Student: The target is a bacterial VRR-NUC domain-containing protein: MEKKVERYLVNRVERMGGLCVKFPPLFFAGFPDRIVLLPGARIIFVETKDKGKKPTVLQVRIHGKLKGMGFRVEVLDRKESIDEFMLTL

The starting minibinder is: MSEELKRDDRKIRKQFERIWEYLARDEGEGGFVTPEAREVFVNTRTGIIMARLEESMRRREEEQ

A model of the two together, with the target as the first chain:
């Protein structure tokens, strides 16, 4: 289920000319699991979750630090949320 | 085209360096597993991410 959501995000991002890079969780607990890179040097962090799942407390804390630096951070758990996200790009 | 990719590359590298410096310095809990892992990760992950971006951009240019 999560792999379907993650694959959908990757495909949508690539179709618009971007790249969706996996960030392995082993080295930094709580960091978003995907980095979306778009033309024009745009960086957006994405946490993909199984449908209905929420970020952990640690993930929320790290997301807040990234947002405080001025980066956009999204939590996406279904195709509908990804579609809404893509409309904002 | 080539100059645009180089400019984007430089900007993205700077942003990742800023992120890694901030998080490595100020994140004592729930962050990097060890100081050594931090150093390896910062040097390795930025390079891998940028290599993936450069490859993706090259493929798209070839498809056009």
């Amino acid at each position: 289920m999560e792999k379907k959501v993650e694959r959908y995000l990757v495909n949508r991002v690539e179709r618009m000319g971007g790249l969706c890079v996996k960030f392995p969780p082993l080295f930094f607990a709580g960091f978003p699991d995907r980095i979306v890179l778009l033309p024009g040097a745009r960086i957006i962090f994405v946490e993909t979750k199984d449908k209905g799942k929420k970020p952990t407390v640690l993930q929320v804390r790290i997301h807040g630090k990234l947002k405080g630096m001025g980066f956009r951070v999204e939590v996406l758990d279904r195709k509908e949320s990804i579609d809404e996200f893509m409309l904002t790009l | 085209m080539s100059e645009e990719l180089k400019r984007d590359d430089r900007k993205i590298r700077k942003q990742f360096e800023r992120i890694w410096e901030y998080l490595a310095r100020d994140e004592g809990e729930g962050g990097f597993v060890t100081p050594e892992a931090r150093e390896v990760f910062v040097n390795t992950r930025t390079g891998i991410i940028m290599a993936r971006l450069e490859e993706s951009m090259r493929r798209r240019e070839e498809e056009q």

How does it sit?

Tutor: Two helices lie against the target. On the first, F16, I19, W20 and L23 cover a hydrophobic surface that includes target F23, F28, F31, I43 and F45. On the second, F41 meets target F23 and F27, and L53 meets target L19 and L37. All structures and outcomes here come from computation, not from measurement. Each round is compared with the parent, the best design so far.

Student: In the first helix, Q15 touches target I43 and F71. What does Q15D do?

Tutor: Predicted binding is about the same, so the parent stays. Aspartate keeps both neighbours, suggesting that glutamine's extra length is dispensable.

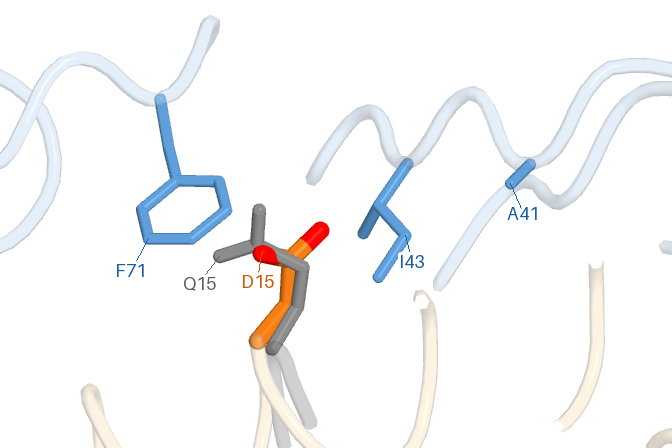
Q15D by target A41, I43 and F71, with the old side chain gray, the new one orange and target residues blue. The close-ups each come from a single predicted structure, whose polar contacts are dashed; the text counts only contacts that most of the models share.

Student: Further along, Y22 rests on target K65 and M69. What about Y22T?

Tutor: It is predicted to bind better and becomes the parent. Threonine keeps only target M69, while binder I19 reaches target L66 and binder R18 hydrogen-bonds to the M69 backbone. Removing the ring may let the helix settle more closely.

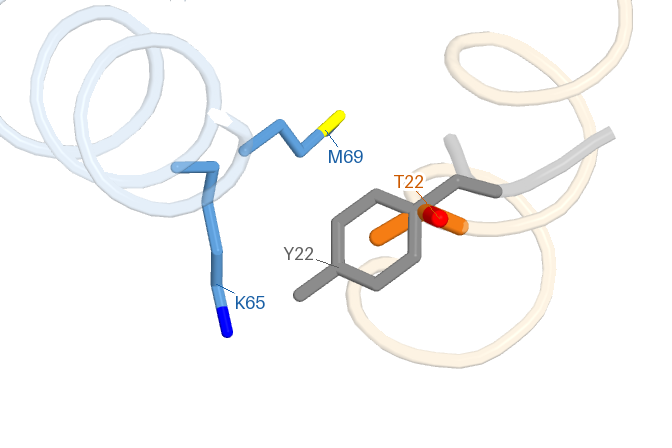
Y22T with target K65 and M69.

Student: And V33A, at a loop position with no lasting target contact?

Tutor: That is predicted to bind far better and is carried forward. Alanine also stays off the target, but the binder moves, bringing its W20 onto target F23 and its R45 onto target F27. The effect seems indirect, perhaps through how the loop positions the helices.

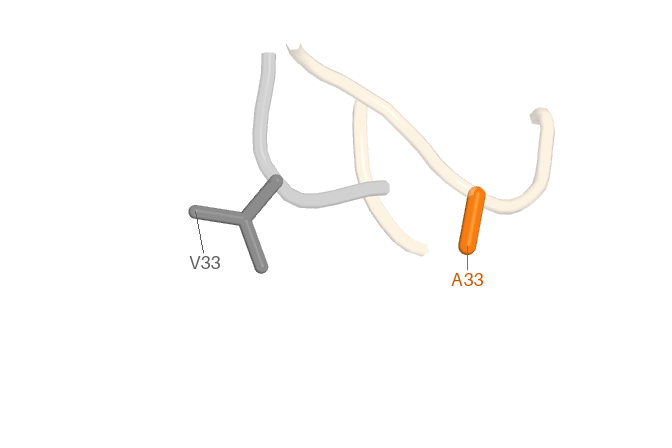
V33A, with the old binder overlaid on the new pose and no target residue near enough to draw.

Student: L53E puts an acid where the second helix meets target L19 and L37. What happens?

Tutor: The design is predicted to bind far worse. Glutamate holds neither contact, the binder shifts, and its W20 leaves the target's aromatic rings. A charge probably suits this leucine patch poorly.

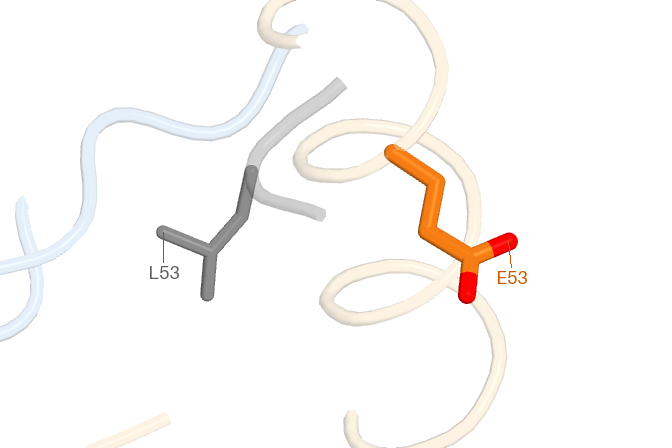
L53E, with the old binder overlaid on the new pose and no target residue within drawing range.

Student: Binder W20 lies against target F23, F28 and F31. How does W20A fare?

Tutor: Predicted binding is far worse. Alanine makes no lasting contact, presumably because a methyl group cannot span the phenylalanines as the broad indole does.

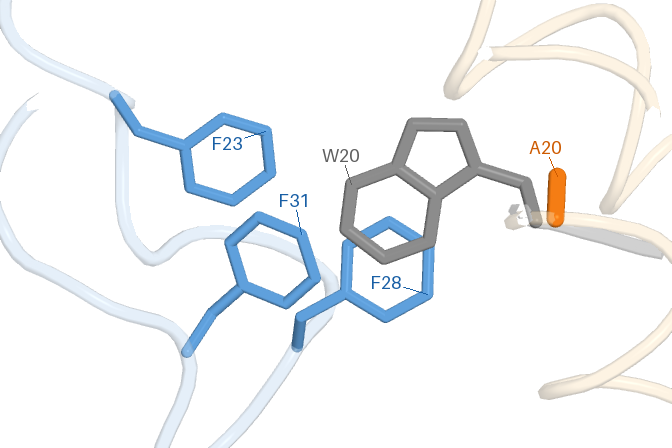
W20A with target F23, F28 and F31.

Student: Next is E4Q/D8S/L53Q. Binder E4 touches target P39, D8 hydrogen-bonds to the backbone of target G40 and A41, and L53 covers the leucine patch.

Tutor: This is predicted to bind far worse, with no reliable placement from which to read contacts. Losing L53 again is a plausible cause, but the changes cannot be separated.

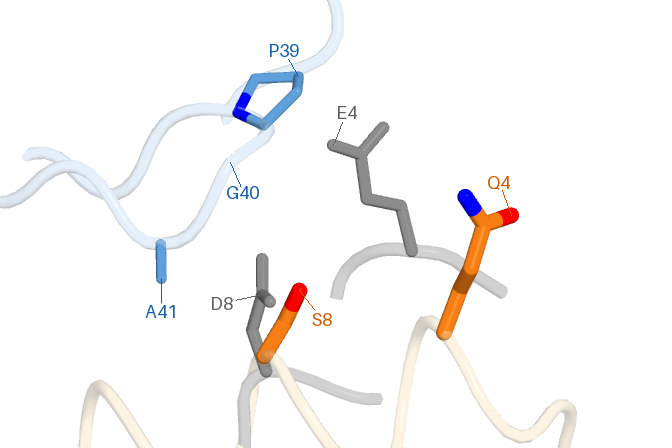
D8S and E4Q with target P39, G40 and A41.

Student: What about W20F/R52E/S56Q? W20 sits on the phenylalanines. In the second helix, R52 touches target V21 and P24 and bonds to the K22 backbone, while S56 touches target L19.

Tutor: Together they are predicted to bind worse. F20 keeps the same aromatic partners, E52 retains only target V21, and Q56 meets target V21 and the C20 backbone. The smaller ring or the reversed charge could be responsible, though neither is isolated.

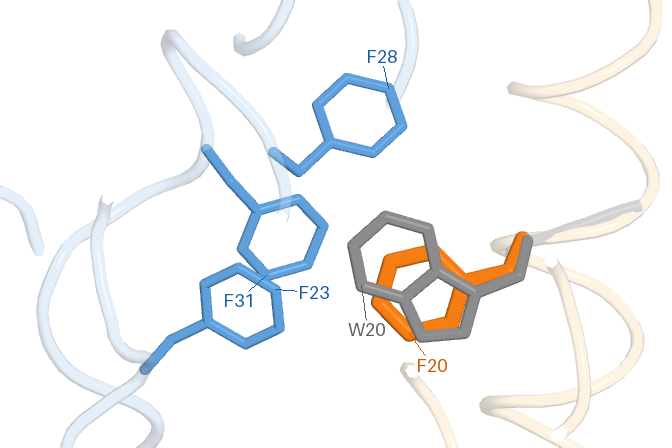
W20F with target F23, F28 and F31.

Student: Late in the first helix, L23 contacts target F28, F31, K65 and M69. And L23F?

Tutor: It is predicted to bind far worse. The ring adds target I62 and L66, but the binder moves, separating its F16 from target F45 and its W20 from target F23. Extra bulk here probably disturbs the fit elsewhere.

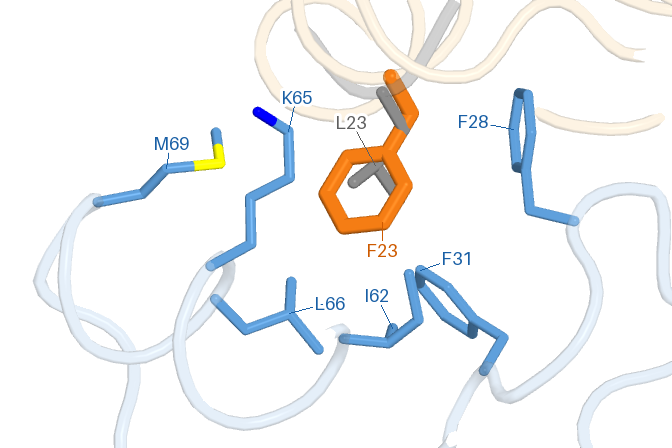
L23F among target F28, F31, I62, K65, L66 and M69.

Student: Near the binder's end, R59 forms a salt bridge with target E14. What does R59F do?

Tutor: Binding is predicted to be worse. Phenylalanine finds no steady partner, and the lost charge pair is the likely cost.

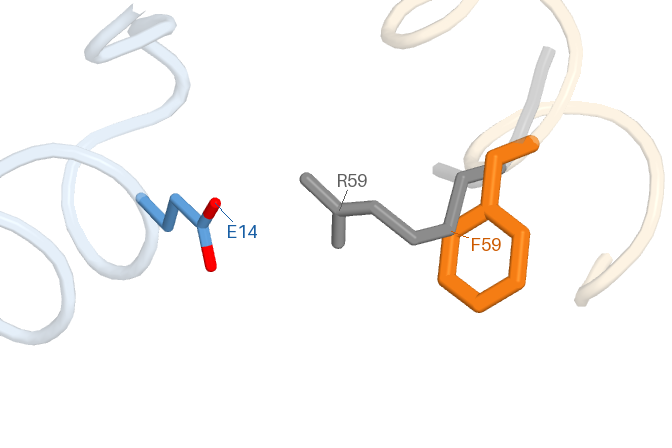
R59F with target E14.

Student: Its neighbour R60 hydrogen-bonds to the backbone of target G18. How about R60N?

Tutor: The prediction hardly moves, and the parent stays. Asparagine only grazes target E14 and L19, so that bond seems to contribute little.

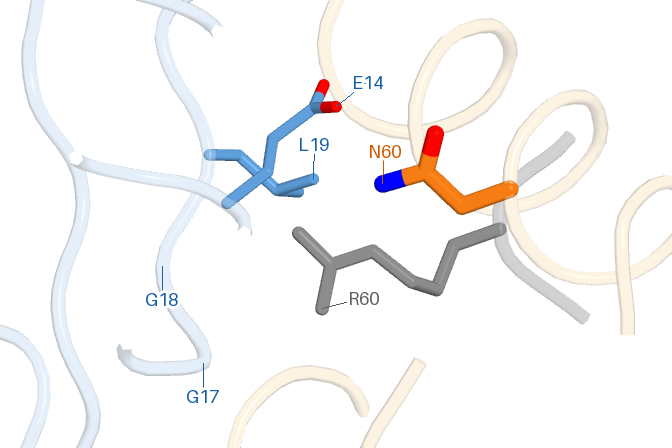
R60N with target E14, G17, G18 and L19.

Student: And R60H, replacing the same backbone-bonding arginine with a ring?

Tutor: Again, predicted binding is level with the parent. Histidine just brushes target E14 and L19, consistent with a tolerant position at the rim.

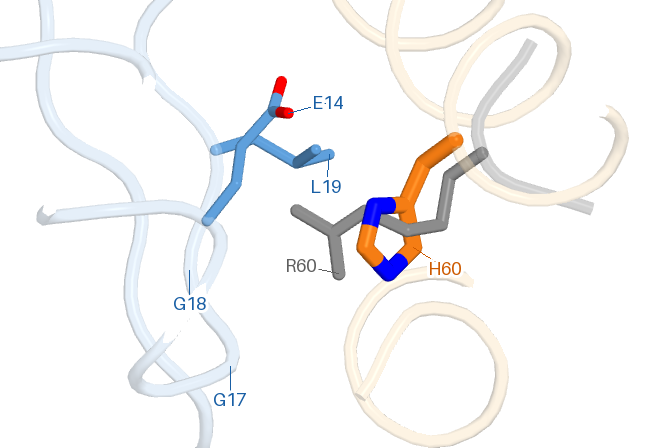
R60H with target E14, G17, G18 and L19.

Student: In the middle of the first helix, I19 meets target F45, M69 and F71. What does I19L bring?

Tutor: No clear predicted difference, so it is not kept. Leucine adds target F31 and L66, while binder E27 loses its salt bridges to target R61 and K65. The gains and losses may cancel.

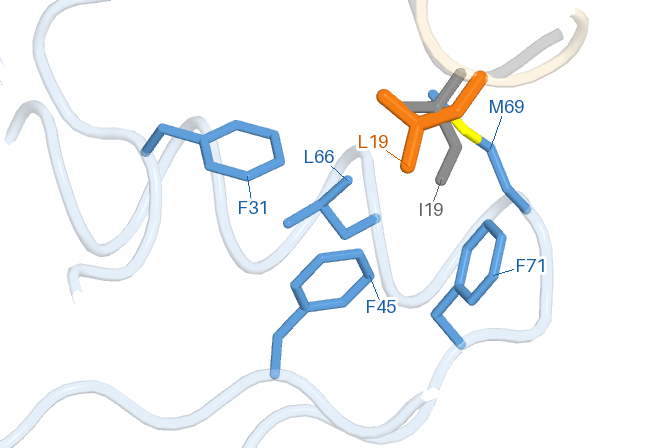
I19L among target F31, F45, L66, M69 and F71.

Student: Now D8P/Q15K/R45Y. All three old residues hydrogen-bond to the target's backbone: binder D8 at G40 and A41, binder Q15 at A41, and binder R45 at F27.

Tutor: The combination is predicted to bind far worse. P8 loses touch with the target, K15 keeps glutamine's contacts, and Y45 moves to target V21, K22 and I35 as the binder shifts. Proline may distort the first helix, or tyrosine may displace the second, but this round cannot tell them apart.

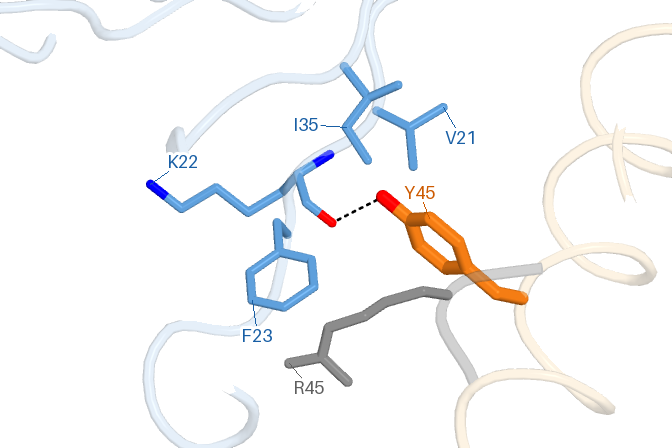
R45Y with target V21, K22, F23 and I35, the old binder overlaid on the new pose.

Student: On the second helix, I48 leans on target P24 and F27. And I48V?

Tutor: It is predicted to bind about as well, leaving the parent in place. Valine reaches both partners, so the extra methyl group appears unnecessary.

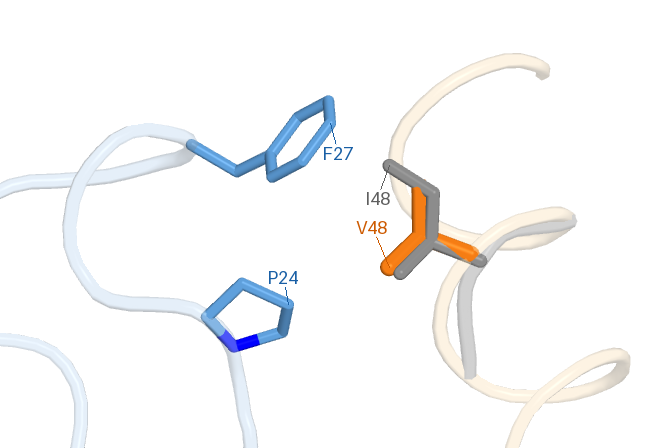
I48V with target P24 and F27.

Student: Near the binder's start, E4 touches target P39. What does E4S do?

Tutor: Predicted binding is essentially unchanged, and the parent stays. Serine merely skims target P39 and G40, which suggests this edge contact matters little.

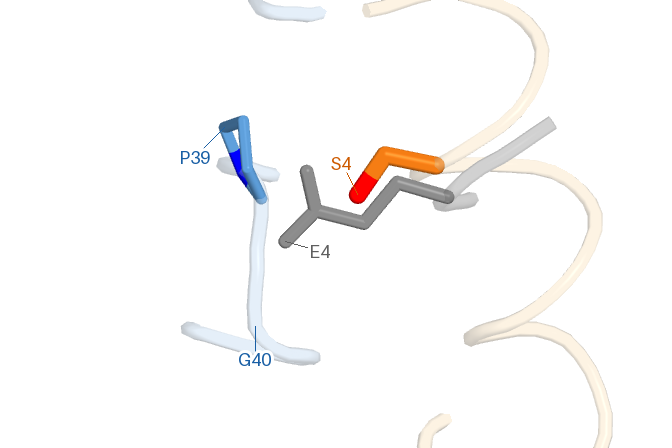
E4S with target P39 and G40.

Student: How about R52K, where arginine meets target V21, P24 and the K22 backbone?

Tutor: It is predicted to bind much like the parent and is not kept. Lysine retains target V21 and P24 without the backbone bond, so a long, positive side chain may be enough.

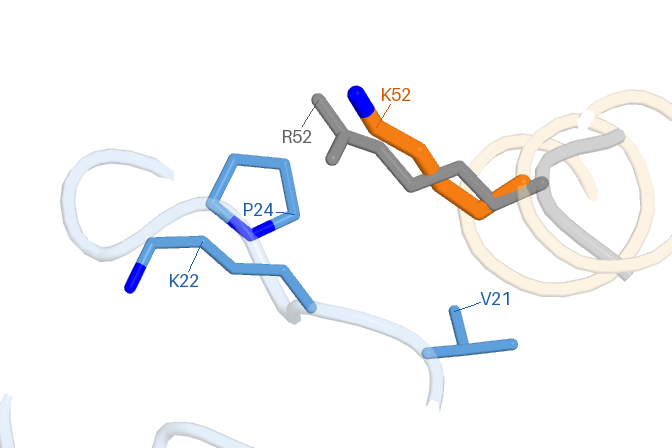
R52K with target V21, K22 and P24.

Student: Next is F32L/R45H/S56Q. In the parent, loop residue F32 makes no lasting target contact, R45 lies on target F27 and bonds to its backbone, and S56 touches target L19.

Tutor: This is predicted to bind better and becomes the parent. L32 stays off the target, H45 rests on target F23 and L26, and Q56 keeps target L19 while bonding to the G17 backbone. The binder also shifts, bringing its F16 onto target F23. The new seating may explain the gain, though no single change can take the credit.

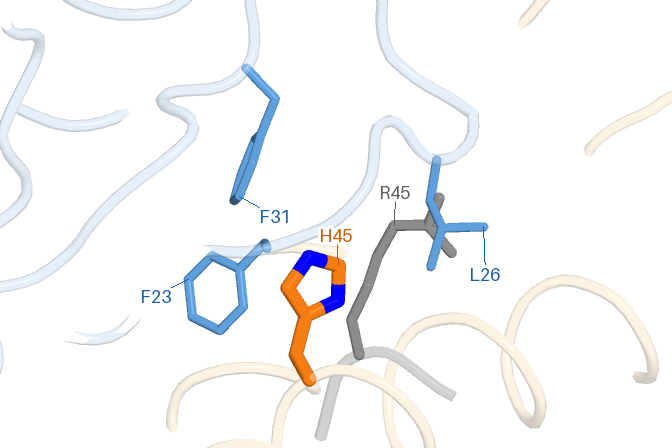
R45H with target F23, L26 and F31, the old binder overlaid on the new pose.

Student: And R18H/I19L/A37I? Binder R18 bonds to the backbone of target M69, I19 now meets target F31, F45, L66 and F71, and A37, in the second helix, touches target F27.

Tutor: It is predicted to bind far worse. H18 scarcely reaches target M69, binder L19 loses target F31 and L66 while gaining M69, and I37 stays on target F27. I19L alone is neutral in an earlier parent, so the other changes, or the new context, may be responsible.

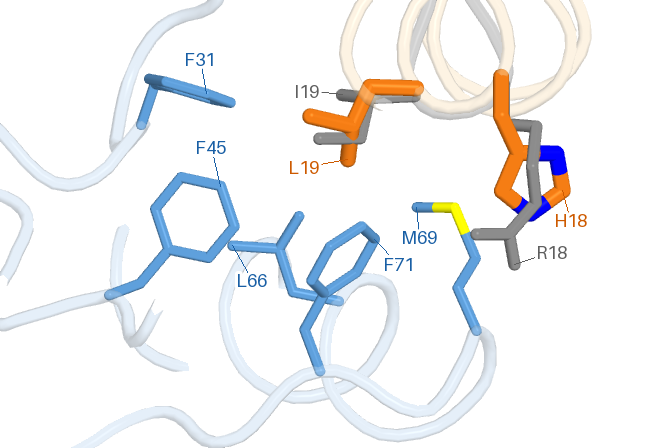
I19L and R18H with target F31, F45, L66, M69 and F71.

Student: Which design comes out best overall?

Tutor: The one carrying Y22T/F32L/V33A/R45H/S56Q, which is predicted to bind far better than the start: MSEELKRDDRKIRKQFERIWETLARDEGEGGLATPEAREVFVNTHTGIIMARLEEQMRRREEEQ

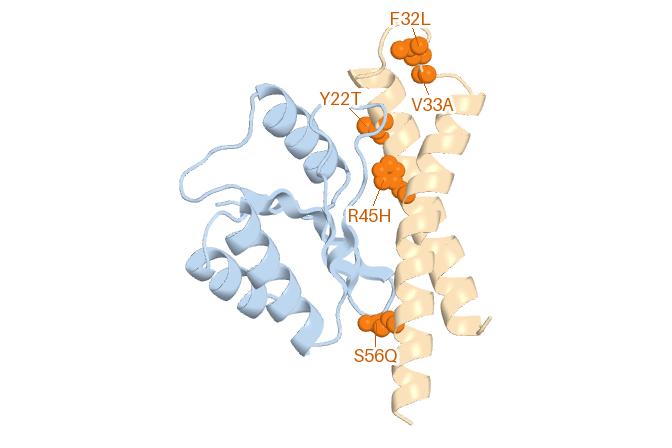
The whole final complex, with the target pale blue, the binder pale orange and side chains that differ from the start as orange spheres.

Student: So what does this target want from a binder?

Tutor: The predictions favor a hydrophobic helix face, binder F16, I19, W20 and L23, against the target's phenylalanines. Position 20 does best with a broad aromatic ring, and position 23 with leucine rather than bulkier phenylalanine. On the second helix, they favor leucine at 53 for target L19 and L37, and arginine over phenylalanine at 59. A positive side chain at 52 may also help.

Smaller residues are favored at binder positions 22 and 33, the latter showing that a loop can matter without touching the target. Positions 4, 15, 48 and 60 tolerate the single changes tried. The things to avoid are stripping the ring from 20, crowding 23, putting a charge at 53 and, less certainly, placing proline within the first helix.